The target is a sulfurtransferase from Gammaproteobacteria.

Target sequence: MTAPFWDLARLDRSRFDPGLFDPEGFLRDPGLWTPALADEMARCLDLNTGAGLSPAHREVLAGCRDFYSRYQRMPTTRAFVKHLGQTLGEPHGSSAALMALFPDTPMRLVALCAGLPKPPNCF

Starting minibinder sequence: SRDEEIRREIRRVAPDDPELRRQLERYAFRRMARYAERIRSDRQFRRILRRIVRRYLRNYRKMLALDEGSAQ

Folding the sequences together gives this model.
Amino acid sequence: MTAPFWDLARLDRSRFDPGLFDPEGFLRDPGLWTPALADEMARCLDLNTGAGLSPAHREVLAGCRDFYSRYQRMPTTRAFVKHLGQTLGEPHGSSAALMALFPDTPMRLVALCAGLPKPPNCF
Amino acid sequence: SRDEEIRREIRRVAPDDPELRRQLERYAFRRMARYAERIRSDRQFRRILRRIVRRYLRNYRKMLALDEGSAQ
């Protein structure tokens, strides 16, 4: 049974070209990411029970884009949690806190909203 | 009711962790609402609910293990 939260059919095609995304929903070109794209992905994913991106969510997305910019690759989940702890401090270095913001498959959701490639070994 | 079944399953799987129960309730209620129009029977409802809850817990435990793995 597949997770039905993200589907290209949910995308607002008047604002976003579906061709920008691969079949799994990841943005093909990270350079085309905008905060508006992040908001649209959060809406399509029904993130935060429909309330969208909180300031805490935005800090996590910025942290992932920072990691990607610095290292030219996506982190593993372990590396990302460590990175958040080092750059944002408590409570961001907690795997449980990340799961609370991006439930079930946190690295996948972060990458989708941050307009970044699919993470290695993601969940 | 179906809401009571969701809460009962969550209490069953997370009896000693109120914070996990709160997070799992928020997630499960939203997920089951997204399936609502496609669920045709109580048997199907319970099957989907158990799968959603089990997957969430598996991933949650993996996340906690990452915090503990740092201490090796």

All structures and binding effects described here are computed predictions, not measurements.

Trial 1 makes Y56F in the starting design, which is the first template (the best design so far). Y56, in the binder's third helix, lies against target M99, P103 and D104. Predicted binding goes down sharply, and the mutation is dropped. The variant cannot be placed reliably on the target. Since only a hydroxyl is removed, that group appears to matter, although it has no evident hydrogen bond.

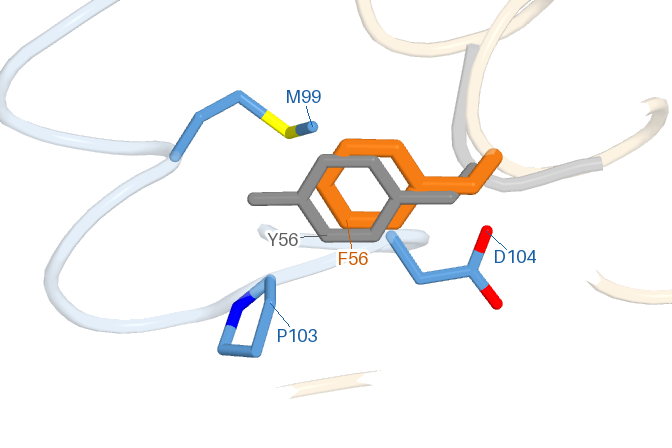
Y56F beside target M99, P103 and D104, with the old side chain gray, the new one orange and target residues blue. The close-ups each come from a single predicted structure, whose polar contacts are dashed; the text goes by what most predictions agree on, which may be fewer bonds.

Trial 2 makes R30N in the second helix, where the arginine forms a salt bridge with target D46 and touches T49. With this mutation, the complex is expected to form about as readily, so the template stands. N30 hydrogen-bonds to the side chain and backbone of D46 and still meets T49, while binder R31 loses target F5. Neutral hydrogen bonds can apparently substitute for the salt bridge.

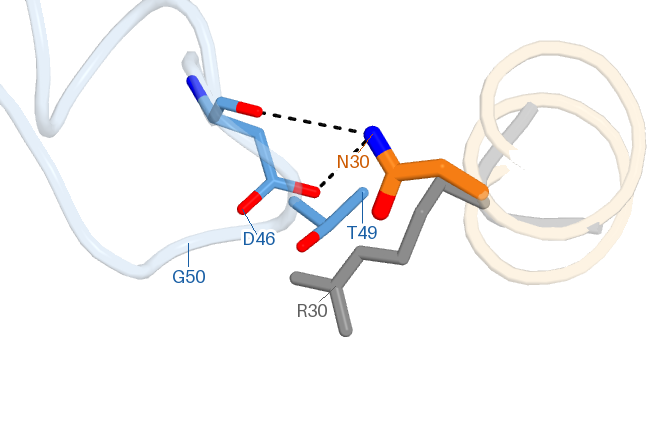
R30N with target D46, T49 and G50.

Trial 3 makes L66I late in the third helix, where the leucine rests on target T77 and R78. The mutation largely spares predicted affinity and is not adopted. I66 keeps both neighbors and adds target S95, and binder D67 gains a hydrogen bond to the backbone of target A96. The site seems to accept either branching pattern.

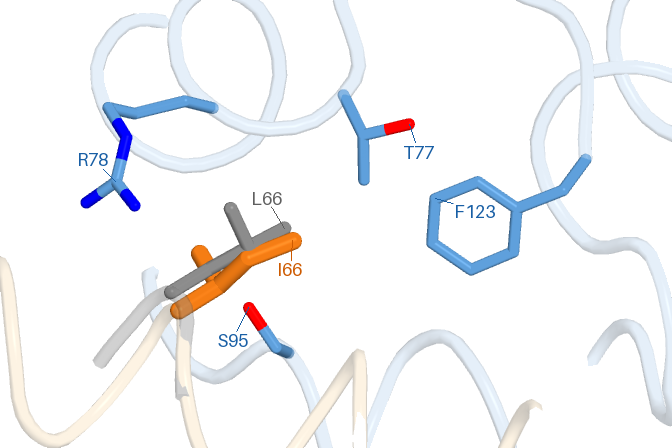
L66I with target T77, R78, S95 and F123.

Trial 4 makes I48M, at a third-helix position with no lasting contact with the target. Modelled binding goes up, and the variant becomes the template. M48 just grazes target M1. A longer, flexible nonpolar side chain may reach the target's N-terminus more easily, but so light a contact is only a partial explanation.

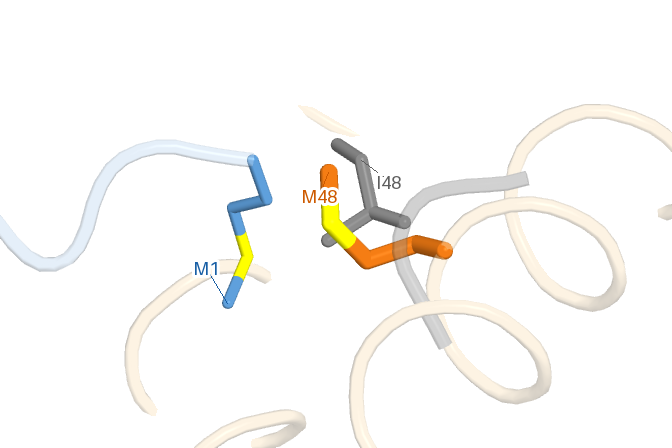
I48M with target M1.

Trial 5 makes Y56F in the new template, where Y56 still sits against target M99, P103 and D104. The complex is predicted to form much less readily, and the tyrosine stays. F56 retains M99 and D104 but loses P103. In the second helix, binder R26 loses its hydrogen bond to target N48, and binder R34 shifts from target D46 to the like-charged R10. The hydroxyl may help seat the ring and, with it, the wider interface.

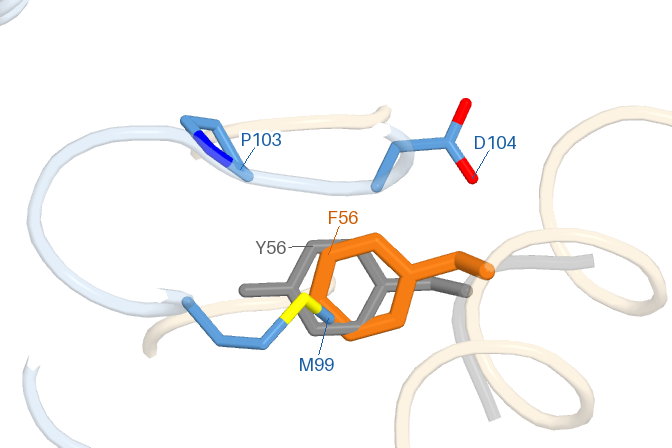
Y56F with target M99, P103 and D104.

Trial 6 makes R51Y+K62R+L66V along the third helix. R51 touches target M1, K62 touches F123, and L66 touches T77 and R78. Together the mutations compromise predicted affinity and are discarded. Y51 meets target T2 instead of M1, R62 stays on F123, and V66 adds V81 to its neighbors. The loss of M1 is one possible cause, but this trial cannot separate the mutations.

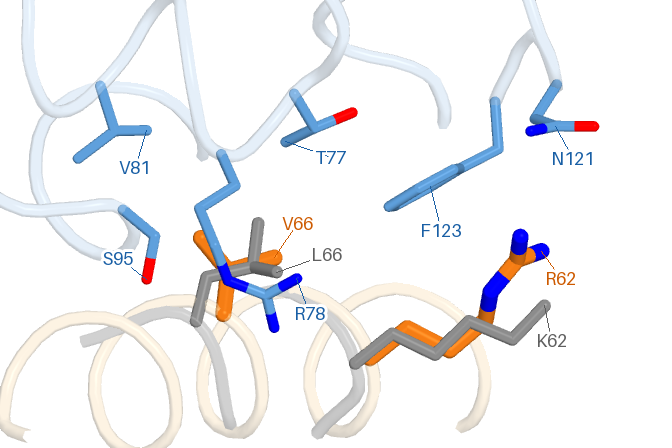
L66V and K62R with target T77, R78, V81, S95, N121 and F123.

Trial 7 makes R51Y alone, replacing the arginine that lies against target M1. Computed binding goes down, and the template is unchanged. Y51 again trades M1 for T2, and binder R34 gains a hydrogen bond to the backbone of target C44. In this template, a flexible arginine seems to fit against M1 better than a rigid ring. R51Y could therefore account for the previous result by itself.

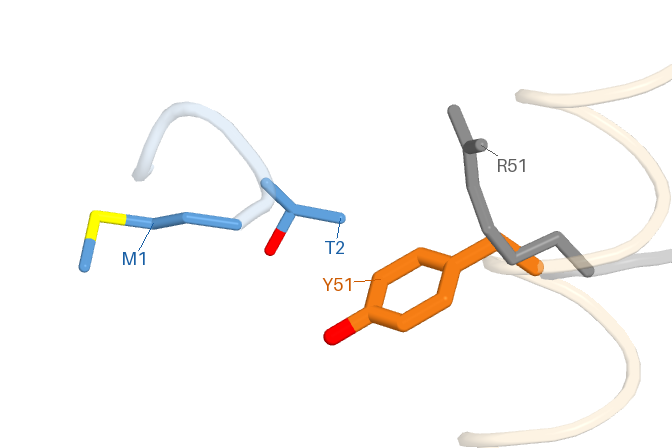
R51Y with target M1 and T2.

Trial 8 makes Y27H+R38Q+Q72N. Y27, in the second helix, covers target P103 and D104 and hydrogen-bonds to D104. R38, later in that helix, and the C-terminal Q72 have no stable target partners. The complex is expected to form less readily, and the set is dropped. H27 touches D104 but loses P103 and the hydrogen bond, while binder R30 loses its salt bridge to target D46. Q38 and N72 stay clear of the target, so the shorter reach of histidine is the likeliest cause, though it is not isolated.

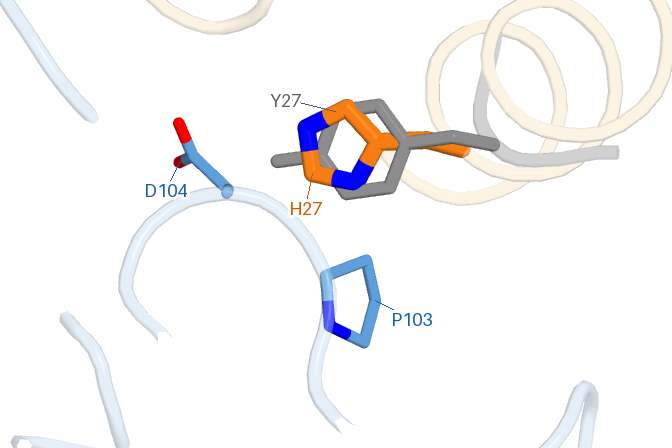
Y27H with target P103 and D104.

Trial 9 makes E19Q in the second helix, where the glutamate only brushes target A100. The mutation severely compromises modelled affinity and is rejected. Q19 makes no persistent contact, and binder R30 loses its hydrogen bond to the backbone of target T49. These small changes do not explain so large a loss. The negative charge may help stabilize this arginine-rich binder.

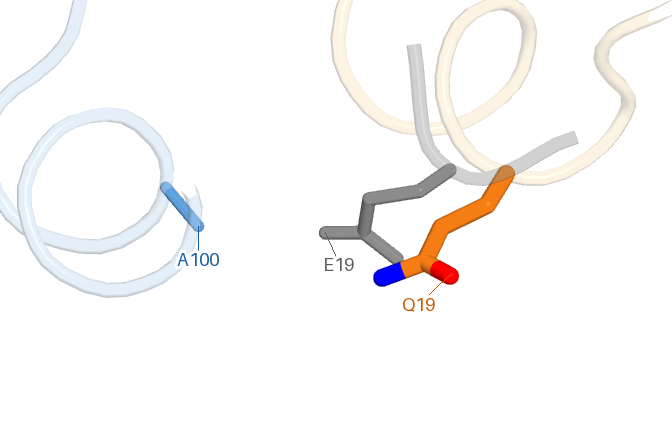
E19Q with target A100.

Trial 10 makes R38Q+R51Y+Y56F. R38 is away from the target, R51 touches target M1, and Y56 lies on M99, P103 and D104. Predicted binding falls steeply, so the template stands. Q38 remains unengaged, Y51 only skims target A3, and F56 again loses P103. Binder R34 once more leaves target D46 for R10. Y56F alone causes a similar fall and is probably the main contributor.

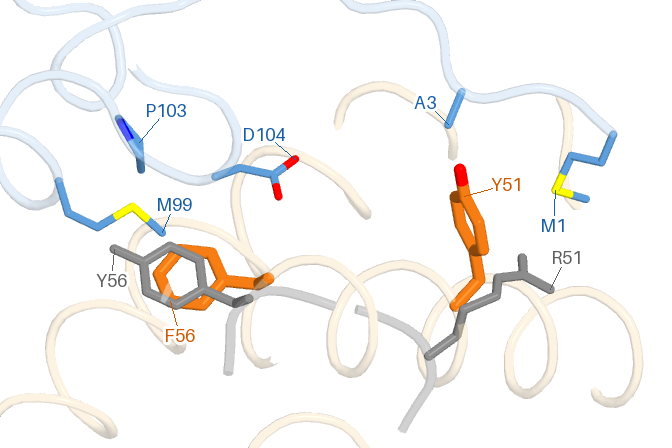
Y56F and R51Y with target M1, A3, M99, P103 and D104.

Trial 11 makes D67Y near the end of the third helix, where the aspartate hydrogen-bonds to both the side chain and backbone of target S95. The complex is predicted to form far less readily, and D67 is kept. No dependable bound arrangement emerges. A compact carboxylate suits the hydrogen-bond donors at the start of a target helix, and a bulky ring probably can neither replace those bonds nor fit the space.

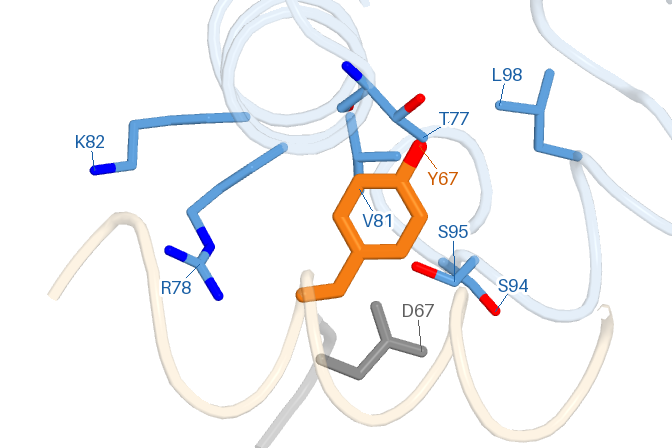
D67Y laid onto the template's pose, with target T77, R78, V81, K82, S94, S95 and L98.

Trial 12 makes M48K+R51W+Y56H. M48 grazes target M1, R51 rests on it, and Y56 contacts M99, P103 and D104. The combination compromises computed affinity and is set aside. K48 moves to target P4, and W51 loses steady contact with the target. H56 keeps the tyrosine's neighbors and hydrogen-bonds to the D104 backbone, but binder Q23 and R26 lose contacts. The decline is milder than with Y56F, which hints that position 56 prefers a ring with a polar group. The lost M1 contacts may contribute, though no single mutation can be blamed.

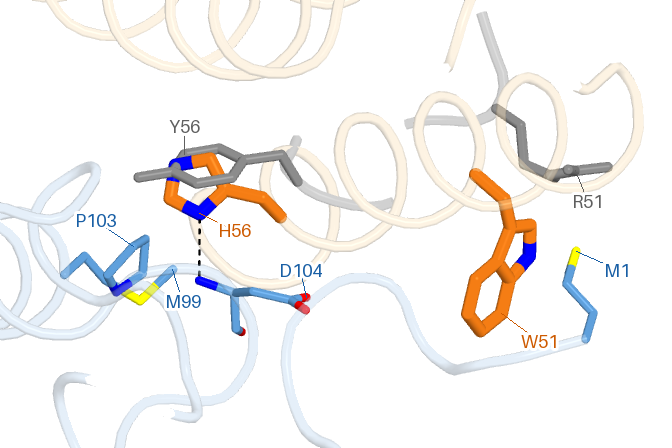
Y56H and R51W with target M1, M99, P103 and D104.

Trial 13 makes Y35F+L57T+Q72N. Y35, in the second helix, lightly touches target M1 and T2, while L57 in the third helix and Q72 at the terminus have no regular target contact. Predicted binding goes up, and all three mutations enter the template. F35 settles against M1, T57 stays off the target, and N72 brushes target R78. Removing the hydroxyl plausibly gives the methionine a better nonpolar partner, but the gain belongs to the set as a whole.

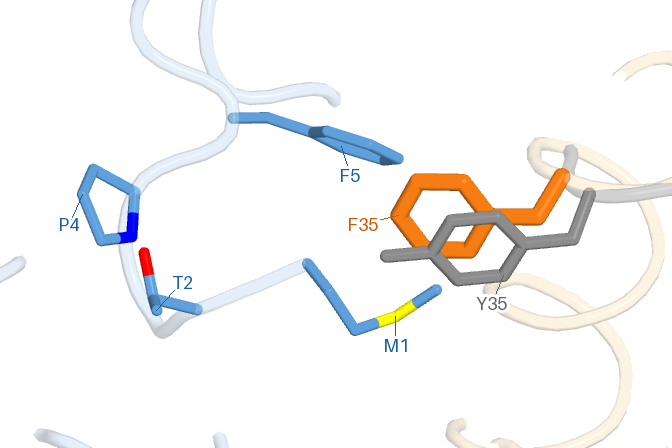
Y35F with target M1, T2, P4 and F5.

Trial 14 makes N59E+L64Q+A71V. In the third helix, N59 hydrogen-bonds to the side chain and backbone of target D104 and touches F123, and L64 rests on A96. A71, in the tail, skims target R78. The complex is expected to form much less readily, and none of the mutations is kept. E59 still touches D104 but makes no hydrogen bond, Q64 and V71 disengage, and binder positions 59, 62 and 63 all lose target F123. Placing a carboxylate beside D104 is the leading suspect, although the lost nonpolar contact at A96 may add to the cost.

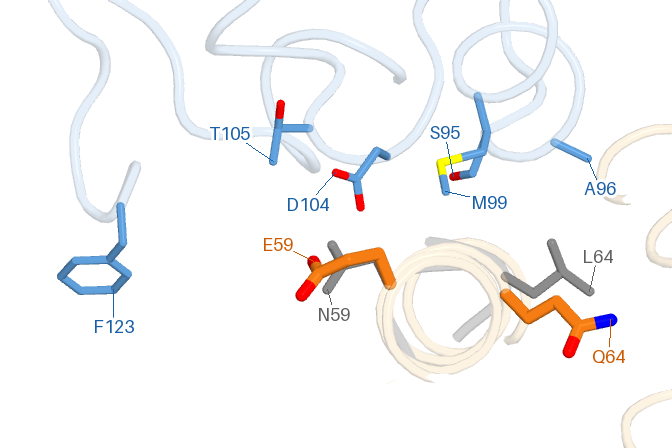
N59E and L64Q with target S95, A96, M99, D104, T105 and F123.

Trial 15 makes R55W in the third helix, where the arginine lies along target D104 and forms a salt bridge with it. The mutation greatly compromises predicted affinity and is discarded. The variant has no well-defined position on the target. Tryptophan removes the countercharge and adds rigid bulk, either of which could upset the cluster around D104.

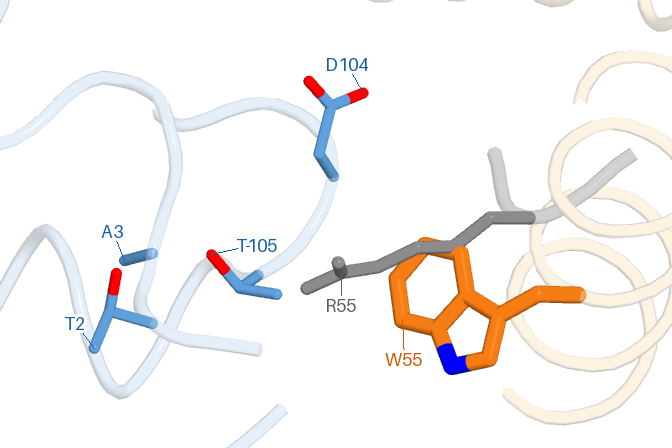
R55W with target T2, A3, D104 and T105.

Trial 16 makes R51Y in the current template, where R51 only grazes target T2. Modelled binding stays roughly put, and the template is retained. Y51 has no lasting contact, binder F35 loses target M1, and binder R26 gains a hydrogen bond to the backbone of target N48. Unlike in trial 7, the arginine has no M1 contact to give up, which may explain the different result. Yet F35 leaves M1 at no clear cost, so that contact alone does not decide the outcome.

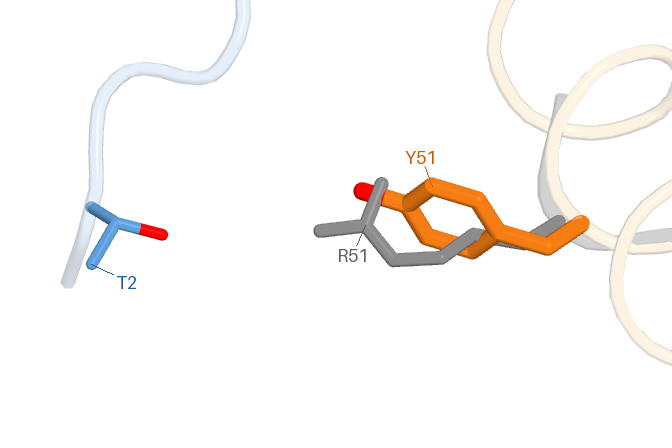
R51Y with target T2.

Trial 17 makes R38Q+Q44E+L66V. R38 and the third-helix Q44 are out of contact, while L66 lies on target T77 and R78. The complex is predicted to form about as readily, and the mutations are not carried forward. Q38 and E44 remain off the interface. V66 loses T77 but keeps R78, now with a backbone hydrogen bond, again suggesting that position 66 accepts various branched aliphatic residues.

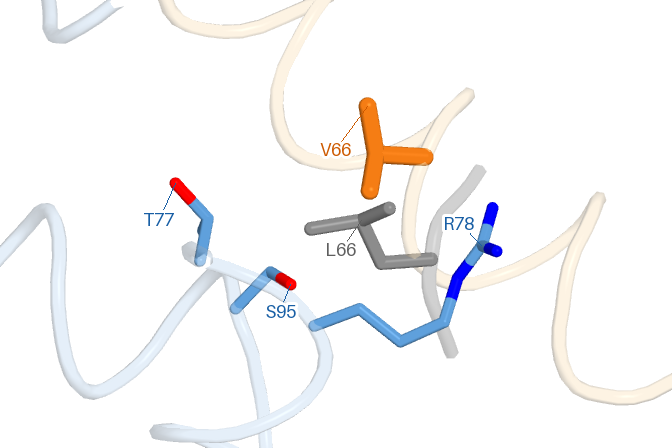
L66V with target T77, R78 and S95.

Trial 18 makes Q23M+R30E+L66Y. Q23, in the second helix, hydrogen-bonds to the backbone of target A96 and touches A100. R30 pairs with target D46 and hydrogen-bonds to the T49 backbone, and L66 contacts T77 and R78. The mutations strongly compromise computed affinity, so the template stands. M23 moves to target M99 without a hydrogen bond, E30 keeps only a touch on T49, and Y66 exchanges R78 for F123. Binder R26 also loses target T49, and F35 loses M1. Since neutral asparagine is tolerated at position 30, repulsion between E30 and D46 is a plausible cause, but the other mutations may share the blame.

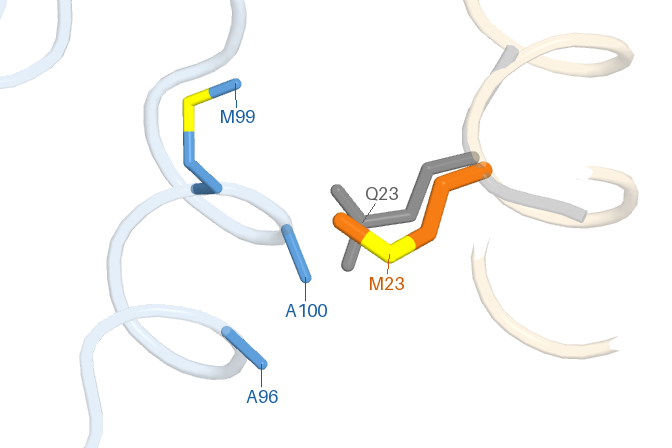
Q23M with target A96, M99 and A100.

The best design is the template from trial 13, carrying Y35F+I48M+L57T+Q72N. Its interface is modelled with confidence, and it is predicted to bind far better than the starting design.

Final sequence: SRDEEIRREIRRVAPDDPELRRQLERYAFRRMARFAERIRSDRQFRRMLRRIVRRYTRNYRKMLALDEGSAN

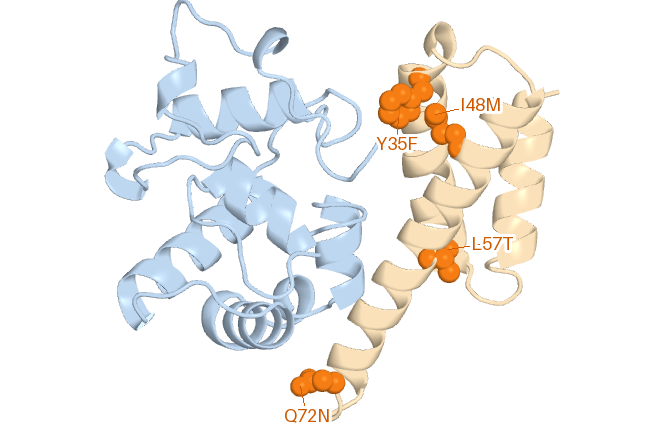
The final complex, with the target pale blue, the binder pale orange and the side chains that differ from the start shown as orange spheres.

The predictions favor a binder that surrounds target D104 and its neighbors M99 and P103. That means a positive side chain at binder position 55, tyrosines at 27 and 56, and an amide donor at 59. Further along, they favor a small hydrogen-bond acceptor, D67, against target S95. Binder M63, never varied, fills the nearby surface formed by target T77, L98, P106 and F123. Near target D46 and T49, binder position 30 can be arginine or asparagine. At target M1, the preferred design presents nonpolar side chains, M48 and F35, the latter supported only as part of a set. Binder position 66 tolerates leucine, isoleucine or valine, and positions 38 and 44 appear permissive.

The predictions disfavor phenylalanine at binder position 56, large aromatics at 55 and 67, and replacing E19 with glutamine, despite its faint contact. Tyrosine at 51 is neutral at best. On the weaker evidence of combined mutations, they also advise against histidine at 27 and against acidic side chains facing target D46 or D104.